Q: The target is a MoaD family protein from Vulcanisaeta: MRIKVKFFGDLYELVGAFRIELETPNGLSIRDLIDLISHTFNPKFAEAVLDGDGRLRGEYVVLVNGKAIEWLNGLATKLNDNDEVVFLPPAEGG

The starting binder is a nanobody, numbered sequentially along its chain: QVQLVESGGGLVQAGGSLRLSCAASGRTSSIHGSGWFRQAQGKEREFVATINFRFDKLYYTNSVKGRFTISRDDATNTVYLQMNSLKPEDTAIYYCAALDYILIGGRYRAEKYDYWGQGTQVTVSS

The predicted pose of the binder on its target:
């Protein structure tokens, strides 16, 4: 399946682009996507967004088609074909 | 707003060589990949070669491997296609294409490319 991903702030700097498009296995979770991005682009990506227990750091927001994963299944949220995932760093004043 | 201009096409005898150039202008810092497609008369546009700027990875369709080389000059925002050992089957309009995002997989699909040149004719006589 095809997944579109957007990156902002420090995460843009780690990946080297605002947008990427990846072919992925069916049923990929958000956690699996974080690992795939880290392996493909920069191993520091997972270190930036996950804590030592493998949980999403509280200052980051992950959206799937505009919905925060806290309203879905968190890092276990499964992705579908053509889903758009957005990684947002901490908001500054907004 | 990226503009792509191809040059270097023409008529060449079989076994000869041509070098195509694709000059990019405008917001070129947003380009993360570029490639070449070709369209022979009566056929669909087909993938020839691509380069991923982030990883400097080169990919070729099987029919041109060992004969064609894609390369990039970052200082001039130009991508080249060196075509050696040309065959009549290489006769086509060659199009330069570019991406303003990083594409992993599906690079052979024309609909993934945002920007296109006008094309340059390559004719290989027997």

Where do they meet?

A: The binder's CDR3 runs alongside a target strand, with Ile102 and Ile104 making backbone hydrogen bonds to target Arg19, Glu21 and Glu23. Both isoleucines, and Phe55 in CDR2, rest against Phe41 on a target helix. Binder Asp100 and Lys112 form salt bridges with target Arg19 and Glu21, respectively. All structures and binding effects here are computed and would need experimental confirmation.

Q: Good or bad for binding: glutamate in place of Ala110 and asparagine in place of Lys112?

A: Good, by prediction, so this design becomes the parent sequence. Position 110, in CDR3, has no steady contact either way. Asn112 gives up the salt bridge to target Glu21 but removes a positive charge near target Arg2. Binder Tyr101 gains a hydrogen bond to Arg2, and binder Asp114 a salt bridge to target Arg19, which may compensate.

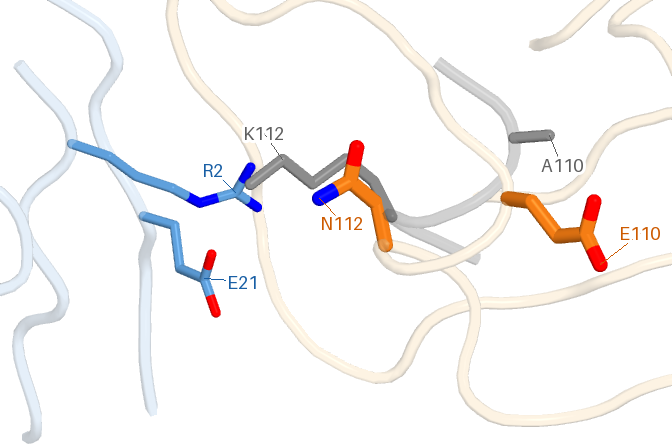
Asparagine replaces Lys112 and glutamate replaces Ala110, with old side chains gray, new ones orange, and target Arg2 and Glu21 blue. Here and below, any dashes link polar atoms that lie close in one sampled model; the discussion ignores those that don't recur across predictions.

Q: What would you expect from histidine in place of Ile102 and glutamine in place of Asn112?

A: Expect much weaker binding, with no reliable pose. Ile102 lies against target Ala17 and Phe41, whereas Asn112 only grazes target Arg2. A polar ring in that greasy patch is the likelier problem.

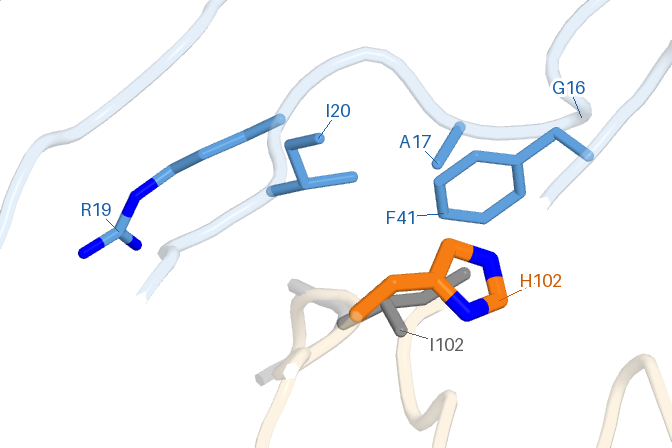
Histidine replaces Ile102, beside target Ala17, Arg19, Ile20 and Phe41.

Q: Characterise the effect of leucine in place of Phe55 and tryptophan in place of Leu103.

A: Strongly unfavourable in the model, which cannot place the binder with confidence. Leucine may cover target Thr40 and Phe41 less well than an aromatic ring, and tryptophan may crowd target Glu21, which Leu103 touches.

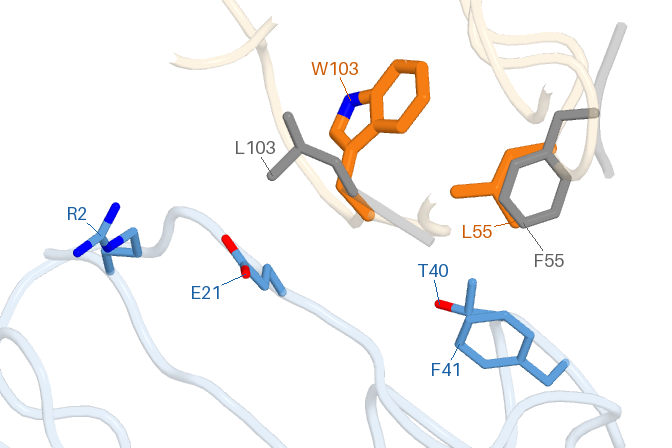
Leucine replaces Phe55 and tryptophan replaces Leu103, with target Arg2, Glu21, Thr40 and Phe41.

Q: What should asparagine in place of Phe55 and phenylalanine in place of Asp114 do to binding?

A: Probably weaken it greatly, as no convincing complex is predicted. The mutations remove the ring lying on target Phe41 and the charge paired with target Arg19. Either loss could matter.

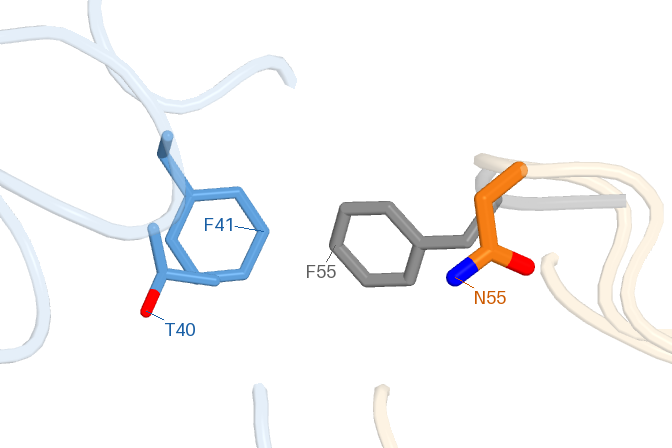
Asparagine replaces Phe55 near target Thr40 and Phe41, with the variant laid onto the parent's pose.

Q: Good or bad: phenylalanine in place of Tyr101 and lysine in place of Asn112?

A: Good, the model says, and both mutations enter the parent sequence. Phe101 loses the hydrogen bond to target Arg2 but still lies across target Arg19 and Glu21, so the hydroxyl seems dispensable. Lys112 regains its salt bridge to Glu21, though it sits near positive target Arg2 and Lys4. Binder Asp114 loses its salt bridge. Neither mutation can take the credit alone.

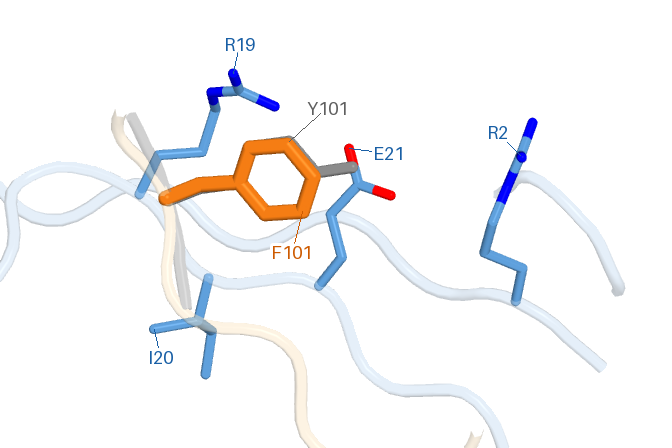
Phenylalanine replaces Tyr101, beside target Arg2, Arg19, Ile20 and Glu21.

Q: What would you expect from isoleucine in place of Ser30, glutamate in place of Arg107 and aspartate in place of Arg109?

A: Expect stronger binding, and all three join the parent sequence. Position 30 is in CDR1 and the others in CDR3. None of the new residues holds a steady contact, and previously only Arg109 brushed target Glu23, so the benefit may be indirect. Binder Ile102 regains contact with target Ile20, while binder Arg54 and Gly105 recover hydrogen bonds to target Phe41 and Arg2, respectively. Binder Lys112 is no longer close to target Lys4, and binder Phe55 leaves target Thr40.

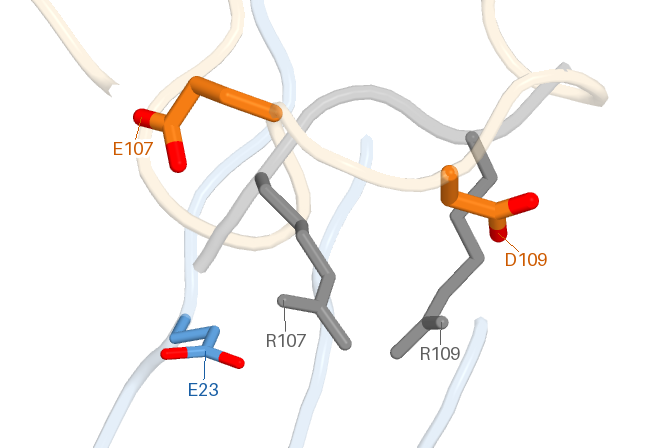
Aspartate replaces Arg109 and glutamate replaces Arg107, shown with target Glu23.

Q: Characterise isoleucine in place of Phe101 together with alanine in place of Gly105.

A: Very unfavourable, by prediction, and the pose becomes uncertain. Isoleucine lacks the flat face that covers target Arg19 and Glu21. Gly105 bonds to target Arg2 through its backbone, perhaps in a shape that a side chain would strain.

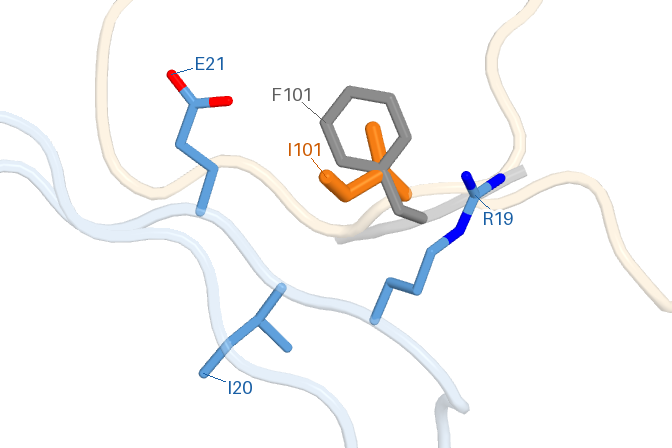
Isoleucine replaces Phe101, beside target Arg19, Ile20 and Glu21.

Q: What should leucine in place of Phe101 and valine in place of Leu103 do?

A: Probably weaken binding considerably. Yet Leu101 still touches target Arg19 and Glu21, Val103 merely loses a glancing contact with target Arg2, and binder Asp114 regains its salt bridge. These contacts do not explain so large a predicted drop.

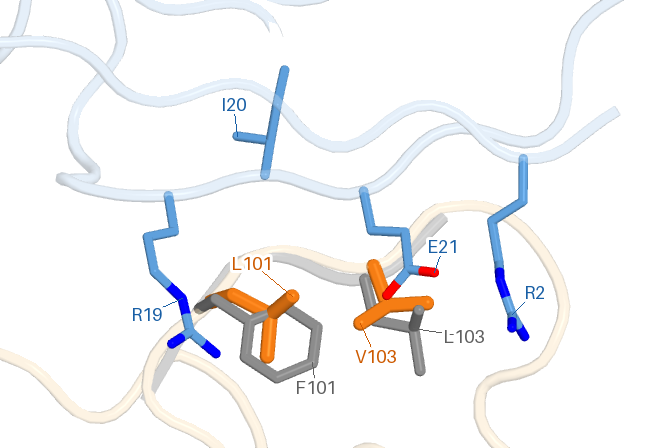
Leucine replaces Phe101 and valine replaces Leu103, with target Arg2, Arg19, Ile20 and Glu21.

Q: Good or bad: leucine in place of Phe55 and proline in place of Ile104?

A: Very bad in the prediction, with no dependable pose. Ile104 pairs with the target backbone at Glu21 and Glu23 and nestles against target Leu22 and Phe41. Proline has no backbone NH to donate, so it plausibly breaks the pairing. The ring at position 55 is also lost.

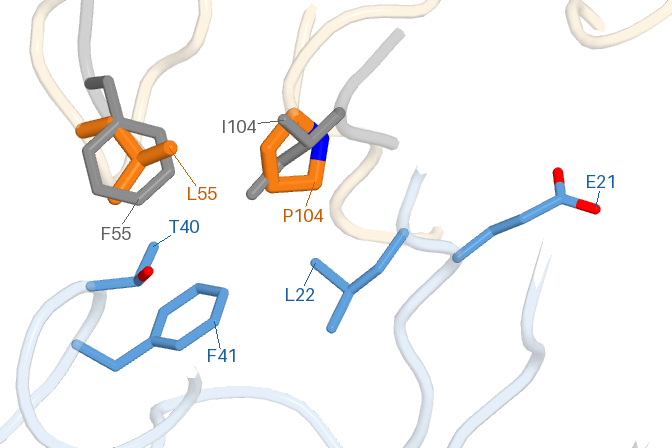
Proline replaces Ile104 and leucine replaces Phe55, with target Glu21, Leu22, Thr40 and Phe41.

Q: What would you expect from tryptophan in place of Phe101, leucine in place of Ile102 and tyrosine in place of Lys112?

A: Expect far weaker binding and no settled pose. Tyrosine cannot keep the salt bridge to target Glu21, and tryptophan adds bulk there. Leucine favors strand geometry less than isoleucine and may fit differently against target Ile20 and Phe41.

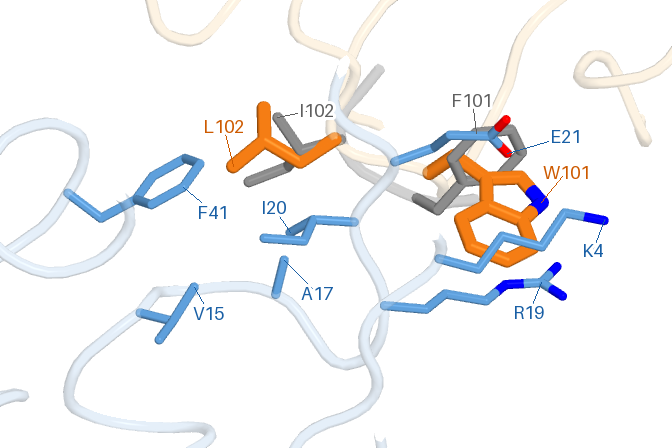
Leucine replaces Ile102 and tryptophan replaces Phe101, with target Ala17, Arg19, Ile20, Glu21 and Phe41.

Q: Characterise leucine in place of Phe101, phenylalanine in place of Ile102 and tyrosine in place of Asp114.

A: Strongly unfavourable as computed, without a credible complex. Asp114 only skims target Arg19 in this parent, so suspicion falls on the lost ring at 101 and the larger residue at 102, among target Ala17, Ile20 and Phe41.

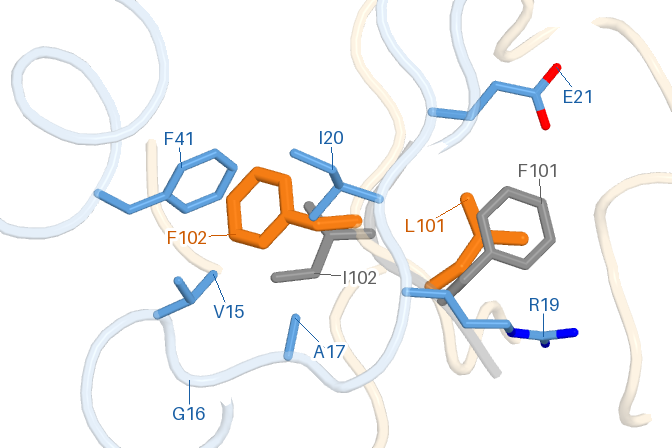
Phenylalanine replaces Ile102 and leucine replaces Phe101, with target Ala17, Arg19, Ile20, Glu21 and Phe41.

Q: What should proline in place of Asp100, lysine in place of Ile104 and valine in place of Gly105 do?

A: Probably weaken binding severely, as the model finds no trustworthy pose. The salt bridge to target Arg19 goes, a charge replaces the hydrophobic contact with target Leu22 and Phe41, and the loop loses a flexible glycine. Any of these might suffice.

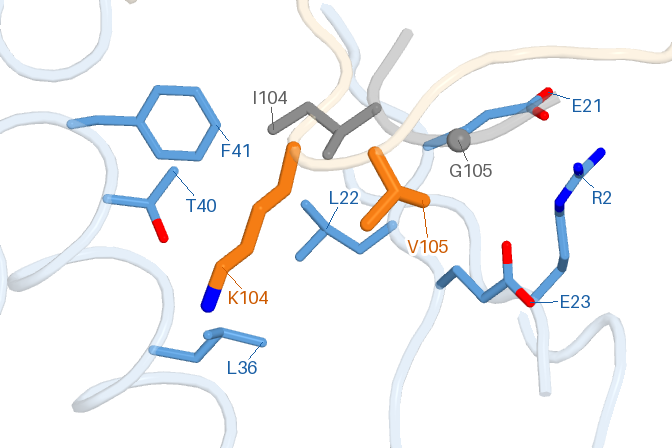
Lysine replaces Ile104 and valine replaces Gly105, with target Arg2, Leu22, Leu36 and Phe41.

Q: Good or bad: tyrosine in place of Phe101, isoleucine in place of Leu103 and alanine in place of Gly105?

A: Very bad, by prediction, and the binder's placement is unclear. Tyrosine was accommodated at 101 earlier, and Leu103 has only slight contact with target Arg2 and Glu21. That points tentatively to Gly105 and its backbone bond to Arg2.

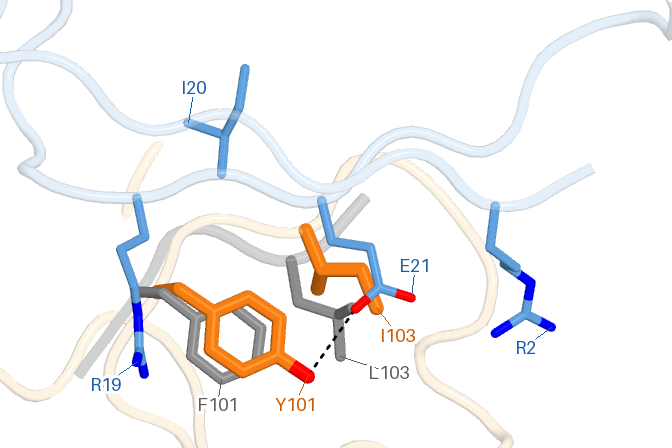
Tyrosine replaces Phe101 and isoleucine replaces Leu103, with target Arg2, Arg19, Ile20 and Glu21.

Q: What would you expect from serine in place of Asp100 and asparagine in place of Lys112?

A: Expect weaker binding. Ser100 keeps a hydrogen bond to target Arg19 and Asn112 grazes target Arg2 and Glu21, but both salt bridges are gone. Binder Arg54 gains a hydrogen bond to the backbone of target Val15. Asn112 appeared in an earlier improvement, so losing Asp100, or both charges together, is the likelier cost.

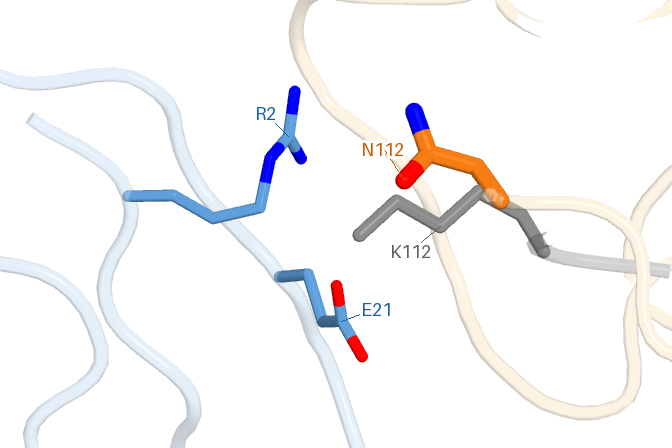
Asparagine replaces Lys112, beside target Arg2 and Glu21.

Q: Characterise leucine in place of Phe55, tryptophan in place of Phe101 and leucine in place of Gly105.

A: Highly unfavourable in the model, with no clear docking. The ring against target Phe41 disappears, while added bulk may disturb CDR3 where it meets target Arg19, Glu21 and Arg2.

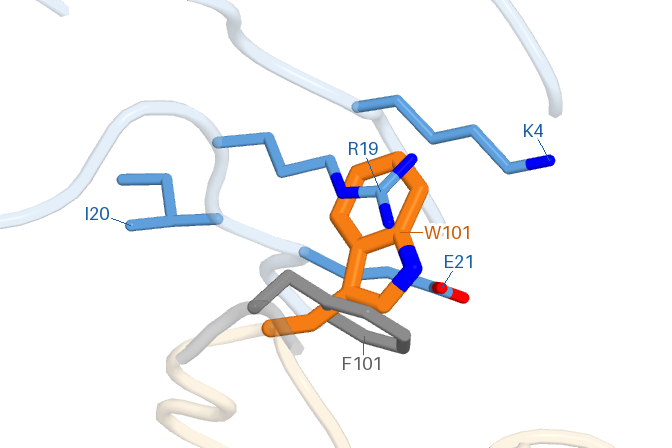
Tryptophan replaces Phe101, beside target Lys4, Arg19, Ile20 and Glu21.

Q: What should tryptophan in place of Phe101 and tyrosine in place of Lys112 do?

A: Probably weaken binding greatly, again without a reliable predicted pose. This pair is therefore damaging even with binder Ile102 intact. Both parent residues touch target Glu21, so larger rings may crowd it, besides removing its salt bridge.

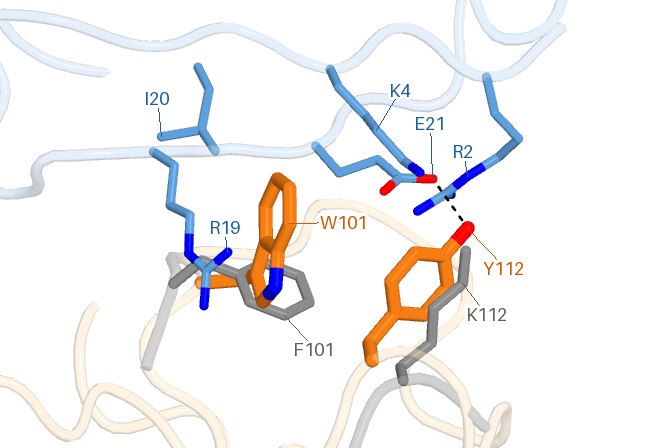
Tryptophan replaces Phe101 and tyrosine replaces Lys112, with target Arg2, Lys4, Arg19 and Glu21.

Q: Which design is best overall?

A: The one that adds Ile30, Phe101, Glu107, Asp109 and Glu110 to the starting binder. It is predicted to bind far better than the start, with moderate confidence in its interface.

Its sequence is: QVQLVESGGGLVQAGGSLRLSCAASGRTSIIHGSGWFRQAQGKEREFVATINFRFDKLYYTNSVKGRFTISRDDATNTVYLQMNSLKPEDTAIYYCAALDFILIGGEYDEEKYDYWGQGTQVTVSS

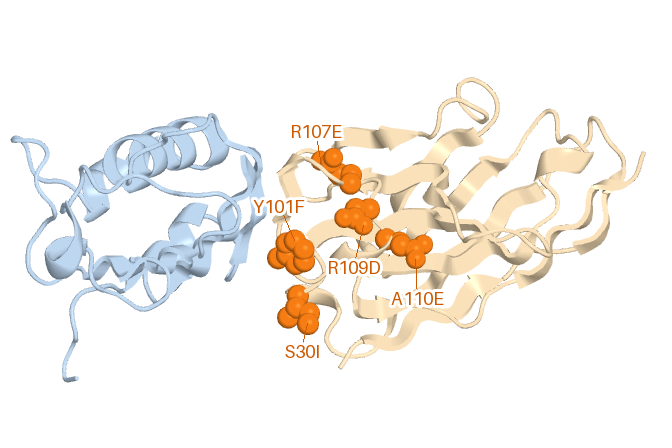
The final complex shows the target in pale blue, the binder in pale orange, and side chains differing from the start as orange spheres.

Q: What does this target want from a binder?

A: The predictions favor a CDR3 that pairs backbone to backbone with the target strand from Arg19 to Glu23. Isoleucines at binder positions 102 and 104 reach target Ala17, Ile20, Leu22 and Phe41, and binder Phe55 also covers Phe41. Position 101 suits a phenylalanine or tyrosine ring over target Arg19 and Glu21, and 105 suits glycine. Binder Asp100 complements Arg19, while Lys112 complements Glu21 but appears more negotiable. Acidic residues at 107, 109 and 110 accompany predicted gains without steady contacts.

The predictions disfavor designs with polar or reshaped side chains at 102, proline or charge at 104, a side chain at 105, tryptophan or aliphatic residues at 101, replacements for Leu103, or no ring at 55. Since the mutations always come in groups, these preferences for individual positions remain inferences.